# Nanobody mutations against a Pseudoduganella PEP-CTERM protein

A tryptophan, with its broad ring and hydrogen-bonding nitrogen, marks the binding site on this PEP-CTERM sorting domain-containing protein from Pseudoduganella. It lies on a strand among greasy and acidic side chains. All structures and binding outcomes here were computed, and none was measured.

Target sequence: MNVQVAANTRVTVTFDASIDVATTVGLDAAGNAERAMGRILMAFDGLDADGAWVIDEQFQELVAGYRVDNAGNVLGDTLHWDGQLSVSFANWTGSDTVATLYSEGVIGGSSVVSAVPEPATYGMLLGGLALLGVAARRKKAAC

Starting nanobody (VHH): EVQLVESGGGVVQPGGSLRLSCVASRISFRISSLAWYRQTPGNQRDWLATISLGGRTHYADSVKGRFTVSRDNAKNTVYLQMNSLRPEDTALYYCRDFLWGYWGQGTLVTVSS

Modelled complex:
Amino acid sequence: MNVQVAANTRVTVTFDASIDVATTVGLDAAGNAERAMGRILMAFDGLDADGAWVIDEQFQELVAGYRVDNAGNVLGDTLHWDGQLSVSFANWTGSDTVATLYSEGVIGGSSVVSAVPEPATYGMLLGGLALLGVAARRKKAAC
Amino acid sequence: EVQLVESGGGVVQPGGSLRLSCVASRISFRISSLAWYRQTPGNQRDWLATISLGGRTHYADSVKGRFTVSRDNAKNTVYLQMNSLRPEDTALYYCRDFLWGYWGQGTLVTVSS
């Protein structure tokens, strides 16, 4: 997504996000592992005052495998994360510029039993790019 | 202390190729977004290329089409493939991490006939 950033302006975008991953059986009788992975990445990138392409990015990743209960049974596992991702871009070039706000959600997995449906809460990217962040359009960077 | 370490520099004739590598000095440090810069004596560092953690790439016009930045996350390594090298590419080449702002010490590339 292209974002117009005015001269001498810093834009910060904040997203609320969650990841849910689950495995159902863990291992088969031959020892092949079930895995479920989820990752969310947010990035805000563009040209800085020196003409370099700079990136501010954050990510979260969960990988579910198997677990063993007290009786020694191999079971699936369930992992959850929720939190906030925040990225910013500062335009100190003296002219209006265009920066890129980028989001990526990746889900992946392998199953050892037929096409097993993943649990209903496979939420990857949940926050809208435009609605949950509060951008301070003008910050003095005393940095 | 974490440092980035560049390698792969050397002497090459015009039209030749080199591949630079950037690694972290500590095994536990995961390289995130990274850029390559170069510097000649008496000048500021020039940005060449940037690669995101997800593999998105951007290039300065002066190297677009000749240089390729890539990464191997399993090896925690970022590469700069430099093709069709010219005498004006002679410089000290640096990698820079964006998460922490670390720089490497540089690797020298000399392109001379």
């Amino acid at each position: 997504m292209n974002v117009q950033v005015a001269a001498n302006t810093r834009v910060t975008v904040t997203f609320d996000a969650s990841i849910d991953v689950a495995t159902t059986v863990g291992l088969d009788a031959a020892g092949n592992a079930e895995r479920a992975m989820g990752r969310i990445l947010m990035a805000f990138d563009g040209l800085d005052a020196d003409g370099a392409w700079v990136i501010d990015e954050q990510f979260q990743e969960l990988v579910a495998g198997y677990r063993v209960d007290n009786a020694g049974n191999v079971l699936g596992d369930t992992l959850h994360w929720d939190g906030q991702l925040s990225v910013s871009f500062a335009n100190w070039t003296g002219s209006d510029t265009v920066a890129t706000l980028y989001s990526e959600g990746v889900i992946g997995g392998s199953s050892v039993v037929s096409a097993v449906p993943e649990p209903a809460t496979y939420g990857m990217l949940l926050g809208g790019l435009a609605l949950l962040g509060v951008a301070a359009r003008r910050k003095k960077a005393a940095c | 202390e974490v440092q980035l370490v560049e390698s792969g520099g050397g002497v090459v004739q015009p039209g030749g190729s080199l591949r630079l590598s950037c690694v972290a000095s500590r095994i536990s440090f995961r390289i995130s977004s990274l850029a390559w810069y170069r510097q000649t004596p008496g000048n500021q560092r020039d940005w060449l290329a940037t690669i995101s953690l997800g593999g998105r790439t951007h290039y300065a016009d002066s190297v677009k089409g000749r240089f390729t930045v890539s990464r191997d996350n399993a090896k925690n390594t970022v590469y700069l493939q430099m093709n069709s090298l010219r005498p004006e590419d002679t410089a000290l080449y640096y990698c820079r991490d964006f998460l922490w702002g670390y720089w490497g010490q540089g690797t020298l590339v000399t392109v001379s006939s």

Numbering is sequential along each chain, with no antibody scheme. Each step mutated the best binder so far, called the parent sequence, and was compared with it.

## Step 1: S33->R/T50->L

Under S33->R/T50->L, the predicted interface became much weaker. In CDR1, S33 had hydrogen-bonded to target E57 and rested on I55. In CDR2, T50 had bonded to the backbone of target W53. The variant could not be placed reliably. Both replacements are bulkier and lack a hydroxyl, so either could have been responsible.

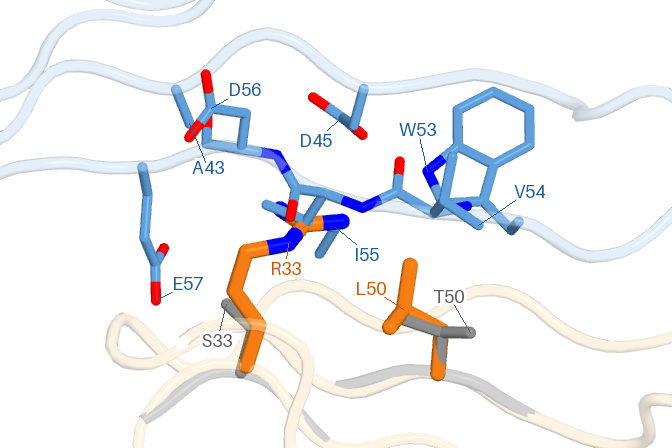
S33->R/T50->L laid onto the earlier pose near target W53, I55 and E57, with old side chains gray, new ones orange and target residues blue. In every panel, a dashed line is a polar contact in that particular model; the text goes by what most predictions agree on, which may be fewer bonds.

## Step 2: S32->E/L53->I

With S32->E/L53->I in place, the binder was predicted to underperform the parent sequence. S32 in CDR1 had only grazed target E57, and glutamate found no lasting partner. In CDR2, I53 kept leucine's backbone bond to target E57 and its contact with F59, but lost L41. Charge repulsion or poorer packing could explain the decline.

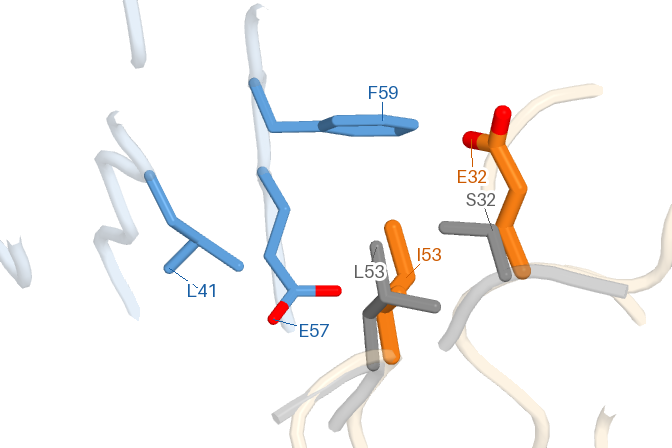
S32->E/L53->I beside target L41, E57 and F59.

## Step 3: L53->K

As long as L53->K was included, the modelled binder fell far short of the parent sequence. Leucine had lain against target L41 and F59, whereas the lysine variant had no dependable placement. This greasy patch probably suited a charge poorly, despite E57 nearby.

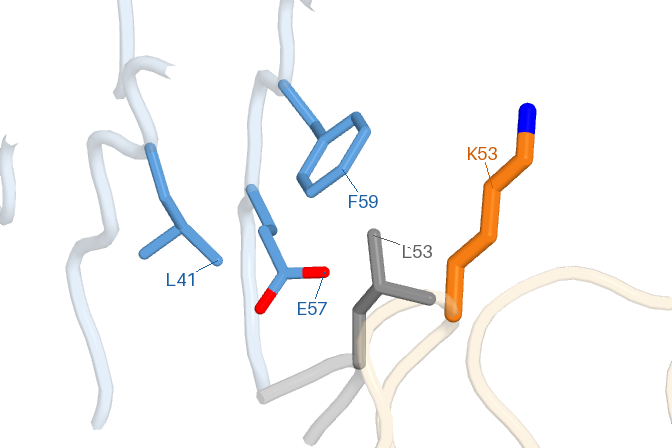
L53->K beside target L41, E57 and F59.

## Step 4: S33->N

For S33->N, the predicted change in binding was essentially nil. Asparagine bonded to the backbone of target I55 and E57, replacing serine's bonds to E57. Binder S52 gained contacts with both residues, while binder L53 lost target L41. These shifts apparently balanced, and the mutation was not kept.

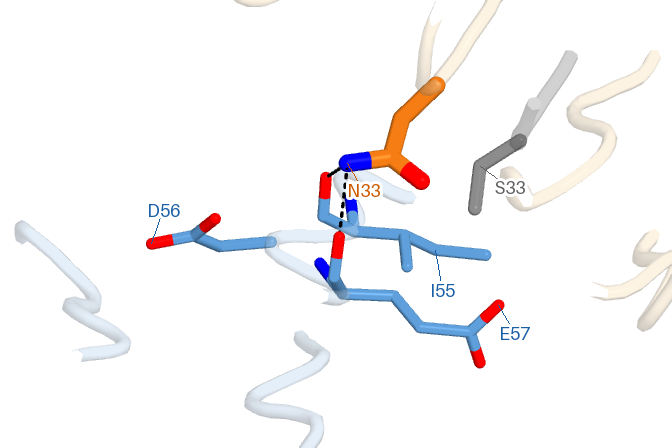
S33->N beside target I55, D56 and E57.

## Step 5: I51->F/F98->L

With I51->F/F98->L, predicted affinity fell. I51 in CDR2 had scarcely reached target I55, while F98 in CDR3 had leaned on target V54. No trustworthy arrangement emerged. Phenylalanine may have crowded the binder's core, or leucine may have covered the valine less well.

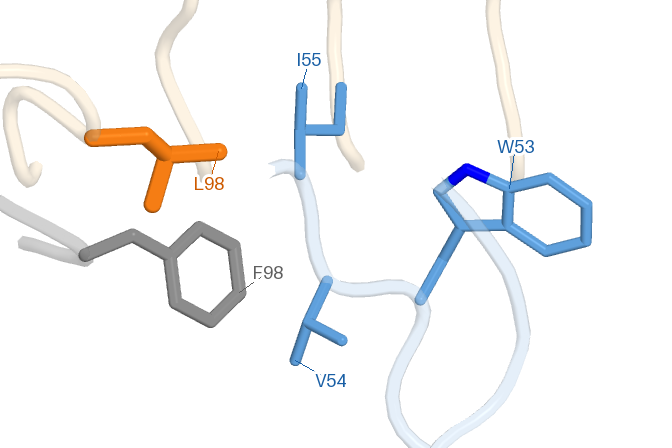
The F98->L mutation beside target W53, V54 and I55.

## Step 6: F98->N

The change F98->N loosened the binder's predicted hold. The ring that had met target V54 was gone, and the variant's position became uncertain. Short, polar asparagine probably surrendered that packing without reaching a substitute partner.

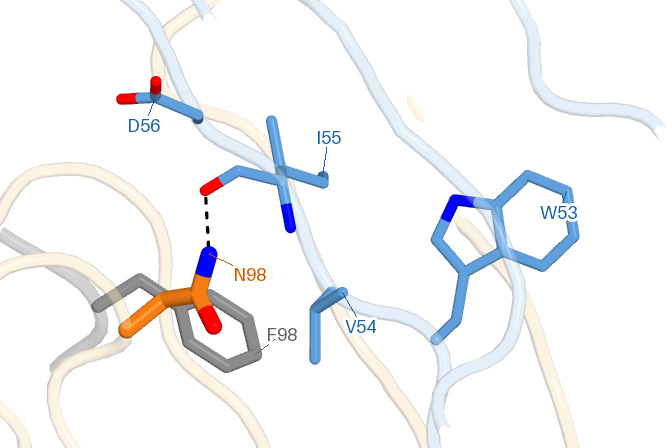
F98->N beside target W53, V54, I55 and D56.

## Step 7: H58->Y

Under H58->Y, the computed interface weakened sharply. H58 in CDR2 had both hydrogen-bonded to target W53 and packed against it. The tyrosine variant found no convincing fit, perhaps because its longer side chain could not reproduce histidine's bonding geometry.

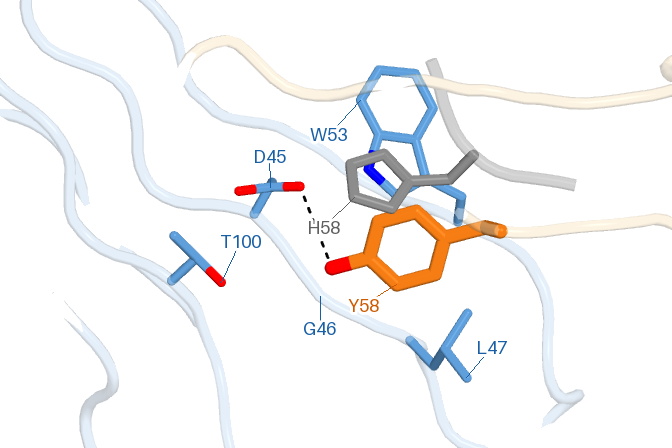
H58->Y beside target D45, L47 and W53.

## Step 8: S33->M

With S33->M in place, the binder was expected to do far worse than the parent sequence. Serine's bonds to target E57 gave way to an unresolved complex. Since asparagine had been tolerated, this position seemed to need a short, polar side chain.

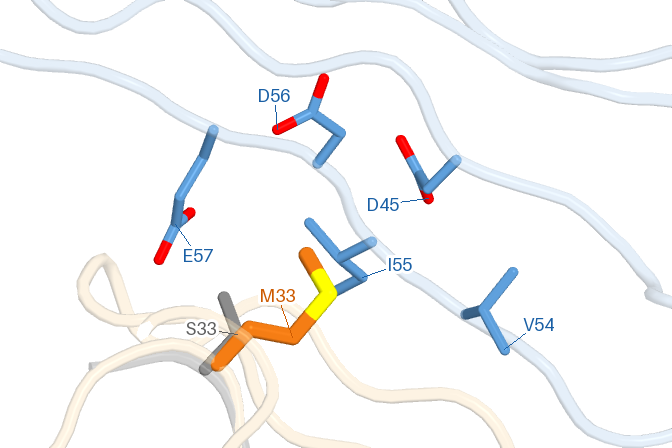
S33->M laid onto the earlier pose near target V54, I55 and E57.

## Step 9: S32->H/G54->S

Carrying S32->H/G54->S, the binder was predicted to outbind the parent sequence. Binder S32 and G54 had merely brushed target E57 and L41, respectively. Now H32 met target F59, and S54 in CDR2 touched target Y102. Reaching these aromatic rings plausibly helped, though neither mutation was tested alone. This variant became the parent sequence.

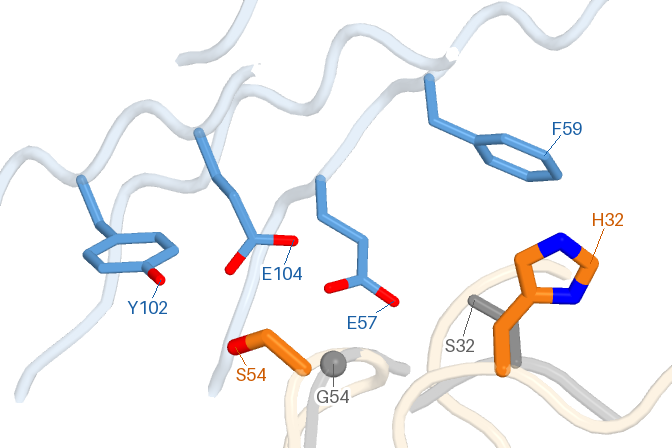
S32->H/G54->S beside target E57, F59 and Y102.

## Step 10: F98->Q

For F98->Q, predicted binding increased. Glutamine preserved the packing on target V54 and added hydrogen bonds to the backbone of W53 and I55. Its extra methylene may have supplied reach that asparagine lacked, although that was tested on an earlier parent sequence.

The neighbors shifted too. Binder S33 traded a bond to target E57 for one to the I55 backbone, and binder S52 engaged both residues. Binder L53 left target L41, and H58 lost its bond to target W53. Q98 was carried forward with H32 and S54.

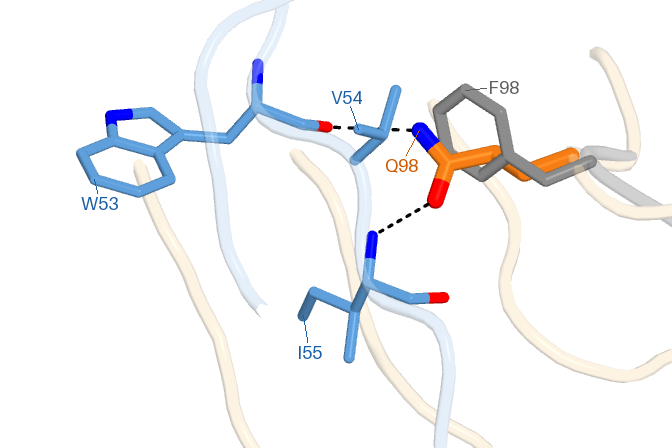
F98->Q beside target W53, V54 and I55, with the old binder laid onto the new pose.

## Step 11: H58->W

With H58->W, modelled affinity dropped. Binder H58 had by now formed a hydrogen bond to target D45. Tryptophan still touched D45, W53 and I55 but lacked that bond, and binder S33 and T50 lost contact with I55. A new backbone bond from binder L53 to target E57 did not compensate. As with tyrosine, a larger ring seemed ill suited here.

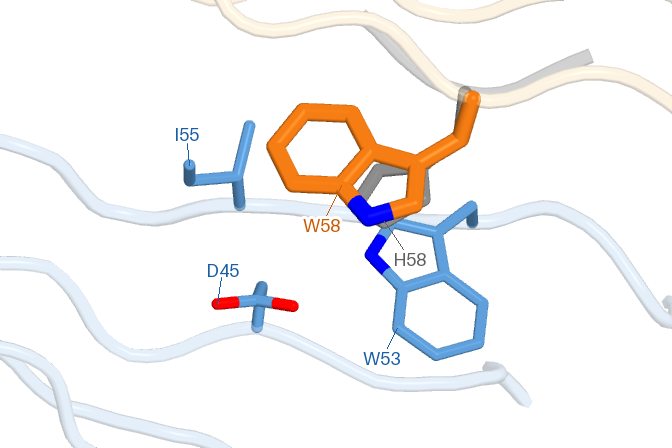
H58->W beside target D45, W53 and I55.

## Step 12: S54->N/R56->L

The change S54->N/R56->L made the predicted hold much looser. In the parent sequence, S54 now bonded to target E57 and touched F59, while R56 in CDR2 formed salt bridges with target D45 and E57. The variant could not be positioned with confidence. Losing the charge was a plausible cause, but asparagine may also have interfered.

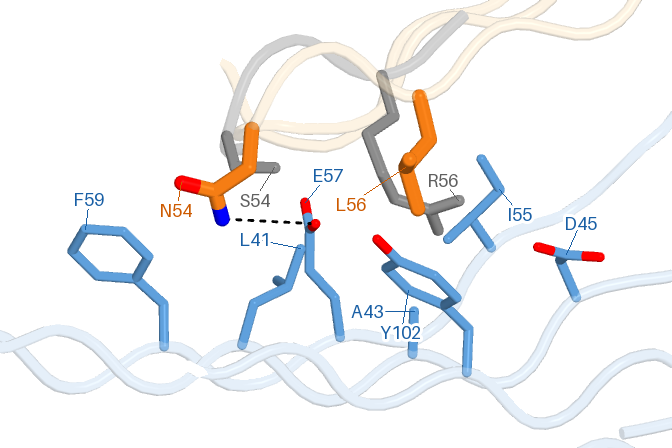
S54->N/R56->L beside target D45, E57, F59 and Y102.

## Step 13: R56->H

Under R56->H, the interface was predicted to weaken. Histidine retained arginine's packing on target Y102 but lost the salt bridges to D45 and E57. Binder L53 and H58 regained bonds to target E57 and W53, respectively. Even so, a shorter, mostly neutral side chain apparently served these acids less well.

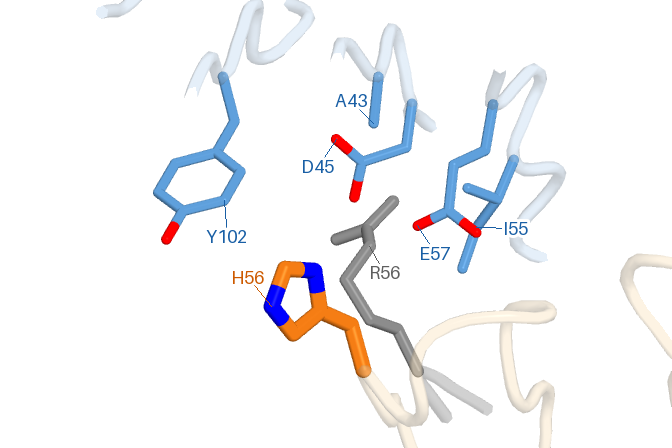
R56->H beside target D45, E57 and Y102.

## Step 14: S52->V/R56->K

With S52->V/R56->K in place, the binder lagged far behind the parent sequence in the prediction. S52 in CDR2 had touched target I55 and bonded to E57, an acid that R56 also engaged. No reliable complex formed. Valine removed a hydroxyl, and lysine kept the charge without arginine's broad bonding group, so either could have mattered.

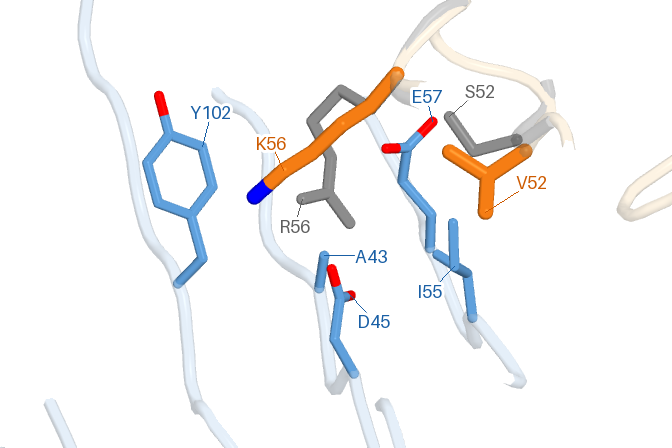
S52->V/R56->K laid onto the earlier pose near target D45, I55, E57 and Y102.

## Step 15: S52->N

With S52->N included, the binder was computed to trail the parent sequence badly. Serine had fitted against target I55 and E57, whereas the asparagine variant had no clear placement. Polarity alone was apparently insufficient, suggesting a space too tight for an amide.

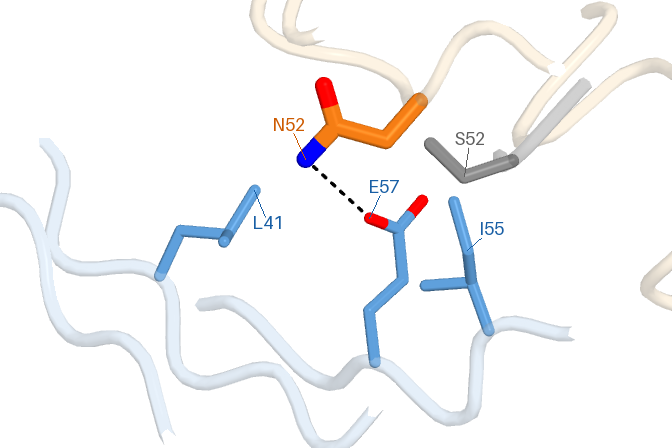
S52->N beside target L41, I55 and E57.

## Step 16: T50->A

For T50->A, predicted binding decreased. Threonine had bonded to the backbone of target W53 and nestled against W53 and I55. Alanine hardly reached either, so both the missing hydroxyl and the lost bulk probably contributed.

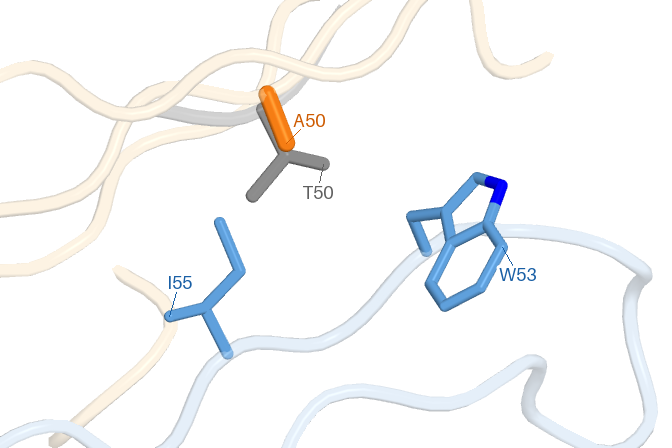
T50->A beside target W53 and I55.

## The final design

The best design came from step 10 and carried S32->H/G54->S/F98->Q. It was predicted to bind far better than the start, with moderate confidence in its interface. H32's contact with target F59 did not persist, leaving its contribution unclear.

Final sequence: EVQLVESGGGVVQPGGSLRLSCVASRISFRIHSLAWYRQTPGNQRDWLATISLSGRTHYADSVKGRFTVSRDNAKNTVYLQMNSLRPEDTALYYCRDQLWGYWGQGTLVTVSS

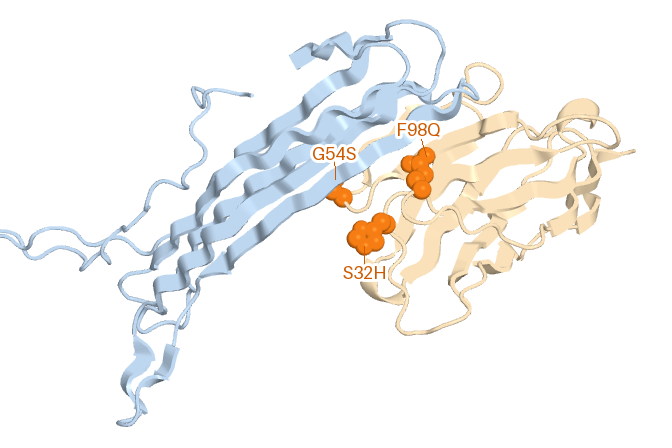
The final complex, with the target pale blue, the binder pale orange and side chains that differ from the start as orange spheres.

## What this target wants

The predictions favored a binder that hydrogen-bonded to the strand backbone at target W53 and I55 while covering the nearby greasy side chains. Binder T50 and Q98 did both, with S33 or a similarly short, polar residue alongside. Framework Y37 and W47 covered target A52 but were never varied.

Target D45 and E57 favored arginine at binder position 56, supported by compact, polar S52, S54 and H58. Target F59 was best met by leucine at binder position 53.

The predictions argued against long side chains at binder position 33, lysine at 53 and larger rings at 58. They also disfavored enlarging S52, trimming T50, replacing R56 and placing the shorter amide, asparagine, at 98.